How does a small protein hold on to a helical surface where charged side chains sit right beside greasy ones? That was the problem posed by this site on NTP pyrophosphatase, a non-canonical NTP hydrolase. A binder has to cover the nonpolar groups without stranding charges away from water.

The target sequence: MSLDAVLHEVRGERERQDAKWGPQAHDPATWLMILAEEVGEANQAAFEHLHPTFDKRAVTRGRRPLSEYRDELIQVAAVAVAAIEALDRQSS

The starting design, a 93-residue minibinder: MSERRLRKIEEVAEEIIEERGKLTLEDVIEKLHNELMFEPVFLRQLEKQVLAVDVSEMSPEELAEKLSAKMIPQIKDKLKAILKAMVAVRKAN

Here is the predicted structure of the unmutated complex.
């Protein structure tokens, strides 16, 4: 997978975020809380792929696909990009 | 934000609430870290808010709503579920 193809997917996620939330302005601590939770989603997706039987209360019993971990990583990258864009708007 | 993640957080929070008399807040932090991959430093910030309020007058649900009311909408529901569990444990001890 090329870098350009991955960055295109990140751009697509940024467009989806803007459609849902509009332009965002948060202080750095708030951006880092958003980012940290998105990392938590990625971590959980990876963990459920690696250890599909760990959570005994889950209804789904199959191994979580790595495509969901990949999707969460795209979202992590998109949040970081959004935070940078917001910072740049504030310094203009 | 993933609906699956929120549902999982709520399920773990419900288990914590059911066992609240048997758990300390430190046990809650360890459980949330181990089962949901929350970072302990993040959870300790929420714990500080729980320890700073008077828990005697409101239910865990009401206090969680109050504490989460000013939080950003992207993560508010997730934080509310965690705060409800922490308040319930504090009220039980």
């Amino acid at each position: 997978m090329s870098l350009d193809a991955v960055l295109h997917e990140v751009r697509g996620e940024r467009e989806r975020q803007d459609a849902k939330w509009g332009p965002q302005a948060h202080d750095p601590a708030t951006w880092l809380m958003i980012l940290a939770e998105e990392v938590g989603e990625a971590n959980q997706a990876a963990f459920e792929h690696l250890h599909p039987t760990f959570d005994k209360r889950a209804v789904t019993r199959g191994r979580r696909p790595l495509s969901e971990y990949r999707d969460e990583l795209i979202q992590v990258a998109a949040v970081a990009v959004a935070a940078i864009e917001a910072l740049d708007r504030q310094s203009s | 934000m993933s609906e699956r993640r929120l549902r999982k957080i709520e399920e773990v929070a419900e288990e914590i609430i059911e066992e609240r008399g048997k758990l300390t807040l430190e046990d809650v932090i360890e459980k949330l870290h181990n089962e949901l991959m929350f970072e302990p430093v993040f959870l300790r910030q929420l714990e500080k808010q729980v320890l700073a309020v008077d828990v005697s007058e409101m239910s865990p649900e009401e206090l969680a709503e109050k504490l989460s009311a000013k939080m950003i909408p992207q993560i508010k529901d997730k934080l509310k579920a965690i705060l409800k569990a922490m308040v319930a444990v504090r009220k039980a001890n």

All structures and binding outcomes here were computed, not measured. Each variant was built on the running best and compared with it.

## Variant 1: L36M

L36M ranked worse than the start. In the binder's second helix, Leu36 had only grazed target Gln44, yet with methionine the binder could not be placed reliably. So slight a contact does not explain the loss.

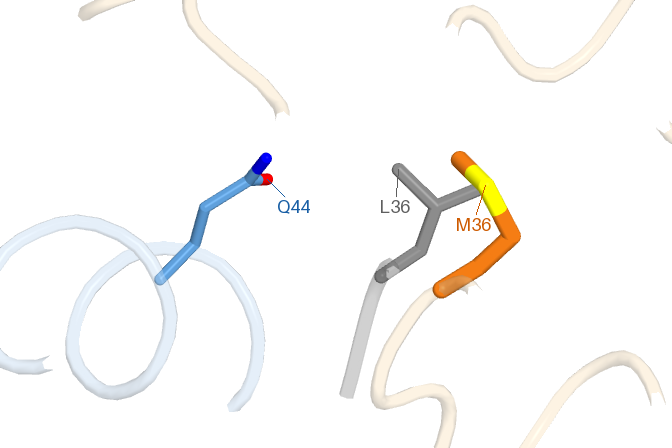
L36M beside target Gln44, with the old side chain gray, the new one orange and the target blue. Here and below, any dashes link polar atoms that lie close in one sampled model; only those that persist from model to model count as bonds in the text.

## Variant 2: N34L

N34L left the ranking essentially unchanged and was not kept. Also in helix 2, the asparagine had brushed target Phe54, and leucine found no lasting partner.

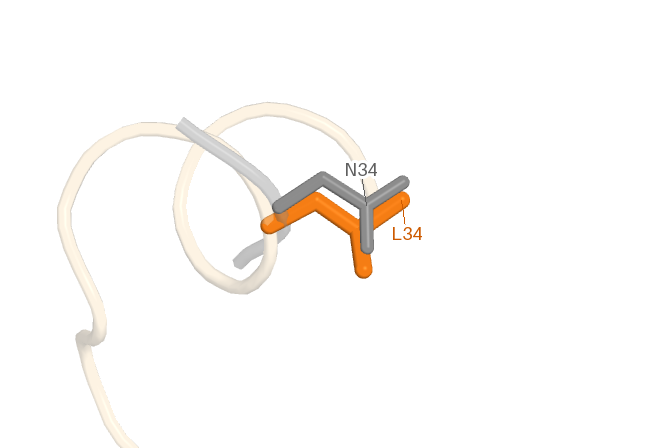
N34L, with no target residue near enough to draw.

## Variant 3: R5K

R5K gave a poorer predicted binder. From helix 1, Arg5 had formed a salt bridge with target Glu37, hydrogen-bonded to Gln44 and lain against Gly40 and Glu41. Lysine kept the charge but yielded no dependable binding mode. Arginine's broad guanidinium group can serve several partners at once, which lysine probably could not.

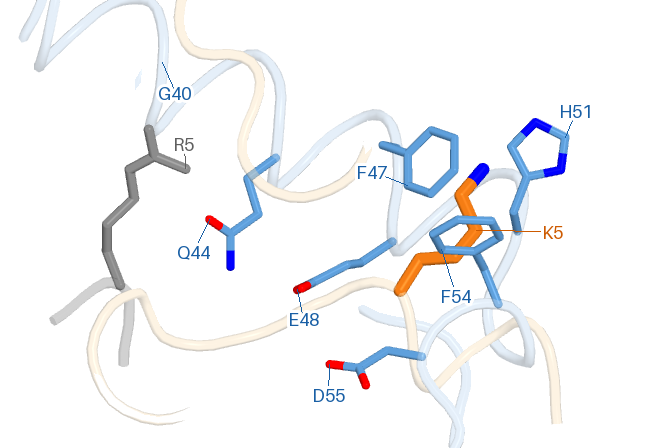
R5K laid onto the earlier design's pose, with target residues including Gly40, Gln44 and Glu48.

## Variant 4: F38V

The calculation favored F38V, which became the running best. Both side chains at this loop position merely skimmed target Glu37. Next door, however, binder Met37 gained contact with target Phe54, and binder Glu39 with target Ala36. Perhaps the smaller residue let the loop settle.

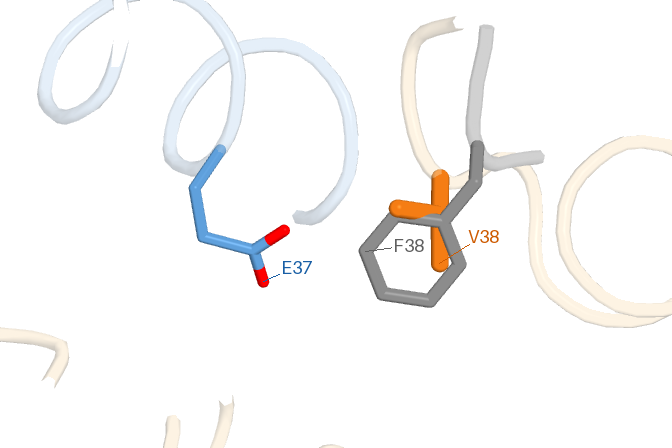
F38V near target Glu37.

## Variant 5: R4L+F42V

R4L+F42V ranked far worse. Binder Arg4 had paired with target Glu48, Asp55 and Glu68, while Phe42, in helix 3, had covered target Met33 and Glu37. With the charge and the ring both gone, no convincing complex emerged. Either loss could have been responsible.

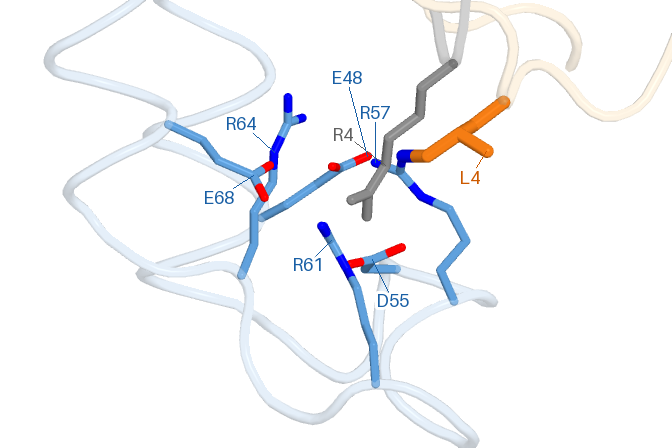
R4L among target residues including Glu48, Asp55, Arg64 and Glu68.

## Variant 6: K8H

K8H was strongly disfavored. Lys8, in helix 1, had made salt bridges to target Glu48 and Asp55, and the shorter, mostly neutral histidine left the binder's placement uncertain. This alone could not tell us whether the charge was missed or the ring fitted badly.

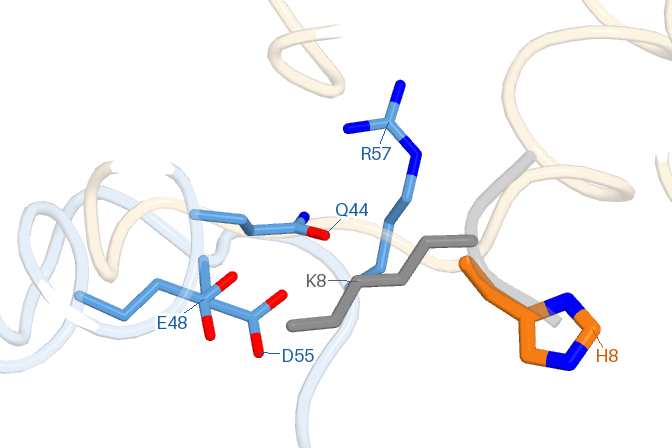
K8H superimposed on the earlier pose, near target Gln44, Glu48, Asp55 and Arg57.

## Variant 7: S2Y+K78N

S2Y+K78N was a much poorer predicted binder. Binder Ser2 had hardly reached target Glu41, whereas Lys78, in helix 5, had bridged to both Glu37 and Glu41. The variant had no trustworthy pose. Losing those bridges is a plausible cause, but the bulky tyrosine cannot be excluded.

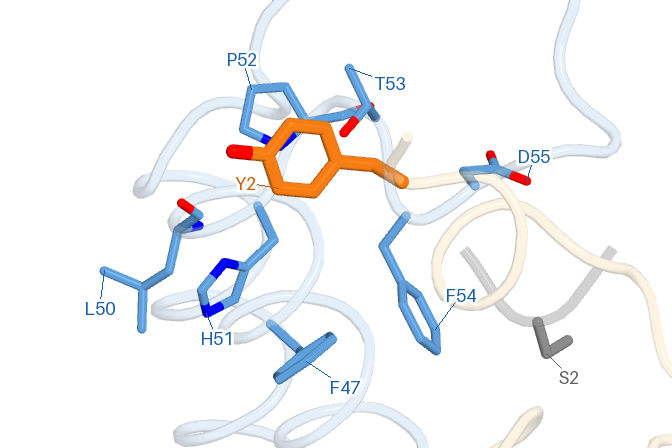
S2Y laid onto the earlier pose, with target residues including Phe47, His51 and Phe54.

## Variant 8: R5K

R5K, now on the design carrying Val38, ranked far worse. Arginine's links to target Glu37, Gln44 and the Gly40 backbone gave way to an unresolved complex, suggesting again that positive charge was not enough.

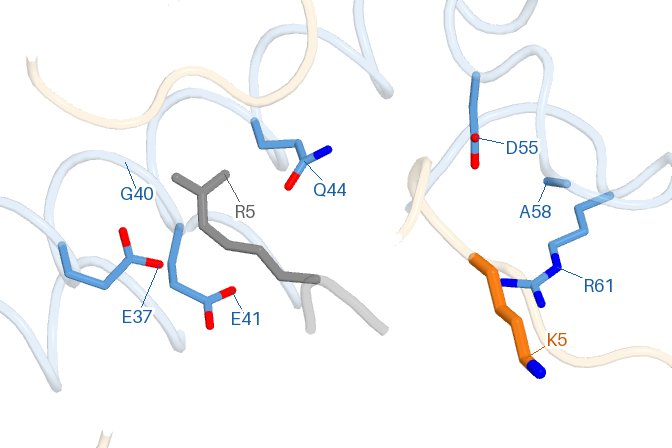
R5K superimposed on the earlier pose, with target residues including Glu37, Gly40, Glu41 and Gln44.

## Variant 9: I72P

I72P ranked far better and was carried forward. In this binder loop, proline rested on target His26, Thr30 and Ile34, just as isoleucine had, so the contacts do not explain the gain. Proline restricts the backbone, and beside binder Pro73 it may have held the loop in a shape suited to the target.

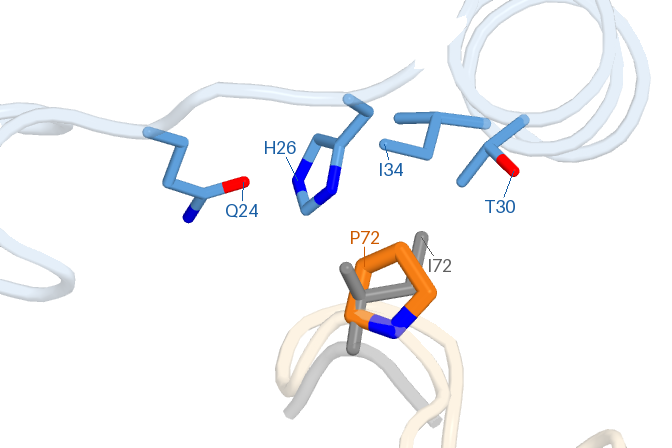
I72P against target Gln24, His26, Thr30 and Ile34.

## Variant 10: K78P

K78P was expected to hurt binding. The lysine's salt bridges to target Glu37 and Glu41 disappeared, and proline made no consistent contact. Besides removing a well-matched charge, it may have disturbed helix 5, since proline cannot donate a backbone hydrogen bond.

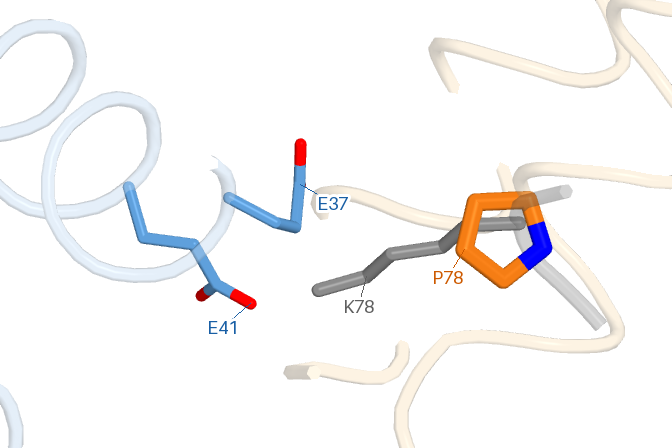
K78P opposite target Glu37 and Glu41.

## Variant 11: M1S+K8E

M1S+K8E was a better predicted binder, and both mutations were kept. The binder's first residue stayed at the fringe of the interface. Position 8 traded salt bridges with target Glu48 and Asp55 for a hydrogen bond to Gln44, although it now sat near those like charges. Positive charge there was evidently dispensable, but neither mutation can be credited alone.

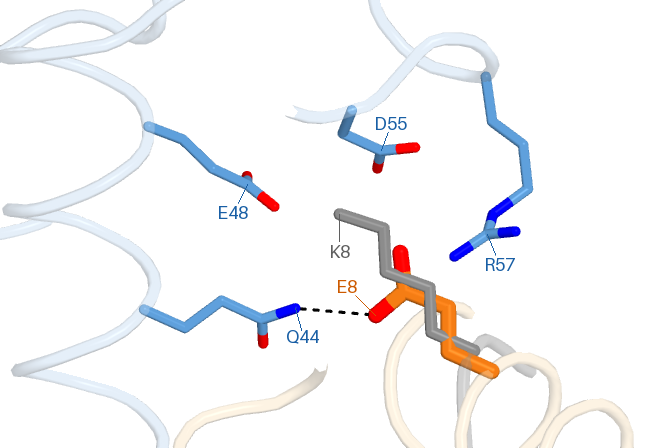
K8E with target Gln44, Glu48, Asp55 and Arg57.

## Variant 12: R5H+L36W

The calculation heavily disfavored R5H+L36W. Binder His5 hydrogen-bonded to target Gln44 and Glu48 but lacked arginine's bridge to Glu37. Binder Trp36 leaned on target Arg57, where leucine had only grazed Gln44. The new contacts apparently could not make up for the lost bridge, though tryptophan may have carried its own cost.

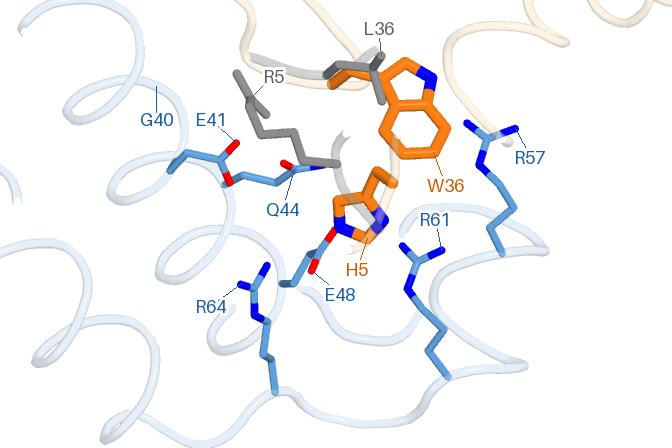
R5H+L36W with target residues including Gln44, Glu48 and Arg57.

## Variant 13: R5Q+P72Y

R5Q+P72Y ranked much worse. Binder Gln5 held target Gln44 but no longer engaged Glu37. Tyrosine lay on target Thr30 and Met33, giving up proline's contacts with His26 and Ile34. Along the same loop, binder Pro73 lost target Trp21, and binder Gln74 its hydrogen bond to target Gln24. Either disruption might account for the drop.

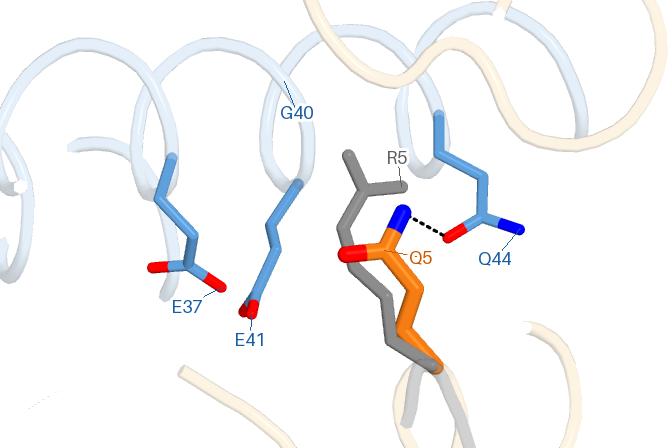
R5Q near target Glu37, Gly40, Glu41 and Gln44.

## Variant 14: R4E+R5Q

R4E+R5Q was expected to hurt badly. Reversing the charge at binder position 4 switched its salt bridge from target Glu48 to Arg61, while Gln5 again kept target Gln44 without Glu37. The missing Glu37 bridge was a recurring suspect, although this pair did not isolate it.

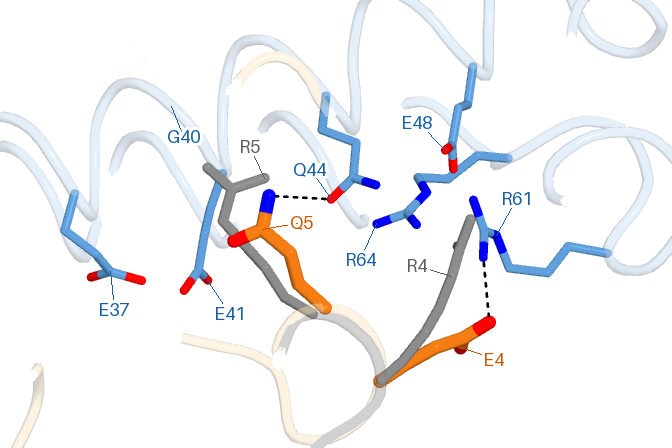
R4E+R5Q with target residues including Glu37, Gln44, Glu48 and Arg61.

## Variant 15: R5K+L36D

With R5K+L36D, predicted binding was far poorer. Arginine's network around target Glu37 and Gln44 was replaced by no clear arrangement. Lysine had already hurt on its own, so we learned little about aspartate at the binder's lightly engaged position 36.

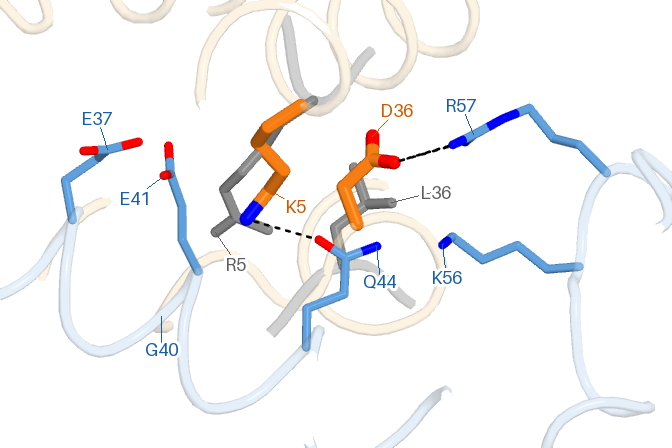
R5K+L36D with target residues including Glu37, Gln44, Lys56 and Arg57.

## Variant 16: N34L+M37L

N34L+M37L ranked far worse. Binder Leu34 again had no stable partner, and Leu37 touched the same target residues as methionine: Asn43, Gln44 and Phe47. Because N34L had been neutral on the starting design, suspicion fell on M37L. A branched side chain may fit there less well than a flexible one, though the contacts did not show it.

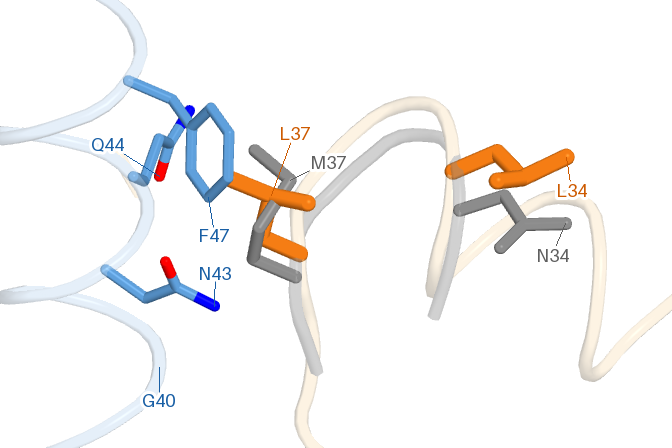
N34L+M37L with target Gly40, Asn43, Gln44 and Phe47.

## Variant 17: R5Y

R5Y was disfavored. The ring lay against target Glu41 and Gln44 but reproduced neither arginine's salt bridge nor its hydrogen bond, and binder Lys78 lost its bridge to Glu41. Packing alone seemed a poor substitute on this polar patch.

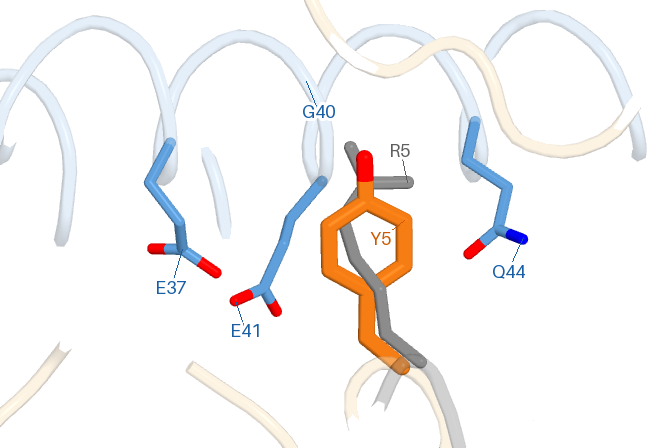
R5Y beside target Glu37, Gly40, Glu41 and Gln44.

## Variant 18: E39F

E39F made a far poorer predicted binder. This loop residue shifted from target Ala36 and Val39 to Val39 and Gly40, and binder Leu46 came away from target Met33. Although the neighbors were nonpolar, the large ring may have displaced the packing of helix 3.

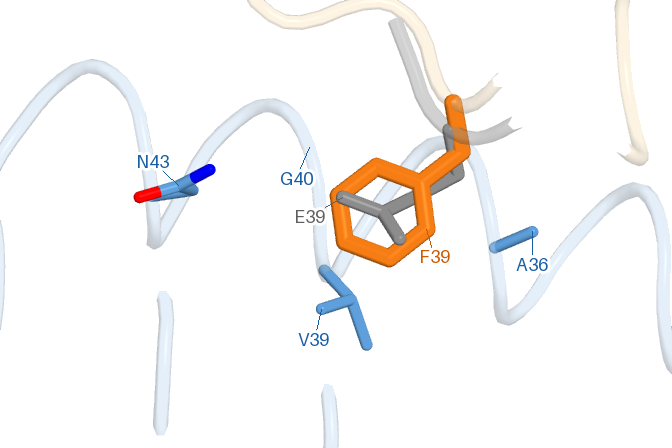
E39F near target Ala36, Val39, Gly40 and Asn43.

## Variant 19: Q45E+L79S

Q45E+L79S ranked better and became the running best. Before and after, position 45 in helix 3 rested on target Met33, which position 79 in helix 5 only brushed. Binder Val41 gained contact with target Ala36, but the contacts offered no clear explanation, and neither mutation was tested alone.

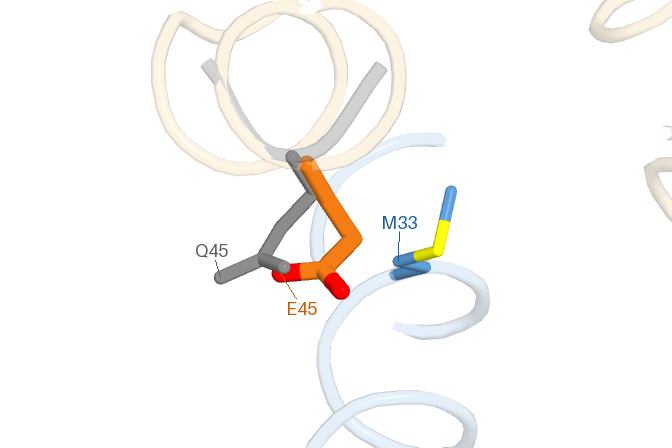
Q45E beside target Met33.

## What the target wants

The best design overall carried M1S+K8E+F38V+Q45E+I72P+L79S and ranked far better than the start, with a confidently predicted interface.

Its sequence: SSERRLREIEEVAEEIIEERGKLTLEDVIEKLHNELMVEPVFLRELEKQVLAVDVSEMSPEELAEKLSAKMPPQIKDKSKAILKAMVAVRKAN

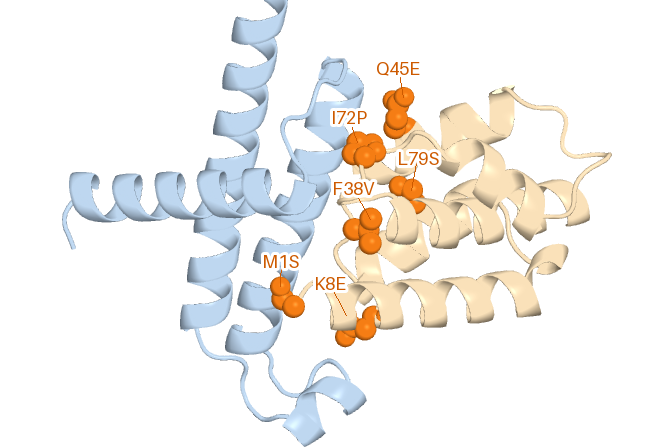
The final complex, with the target pale blue, the binder pale orange and side chains that differ from the start as orange spheres.

The predictions favored positive side chains facing target Glu37 and Glu41: lysine at binder position 78 and, specifically, arginine at 5, which also reached target Gln44. Arg4 opposite target Glu48 looked worth keeping, though it was only changed in pairs. Position 8 accepted a hydrogen-bonding glutamate, so charge matching was not the whole story.

For packing, they favored binder Pro72 against target His26, Thr30 and Ile34, and probably flexible Met37 against target Phe47. Binder Phe42, Leu46 and Ile75 covered target Met33, and Pro73 and Gln74 met target Trp21, although none was tested singly. At binder position 38, valine was preferred to phenylalanine.

The calculations argued against every replacement tried for binder Arg5, and against histidine at 8, methionine at 36, phenylalanine at 39 and proline at 78.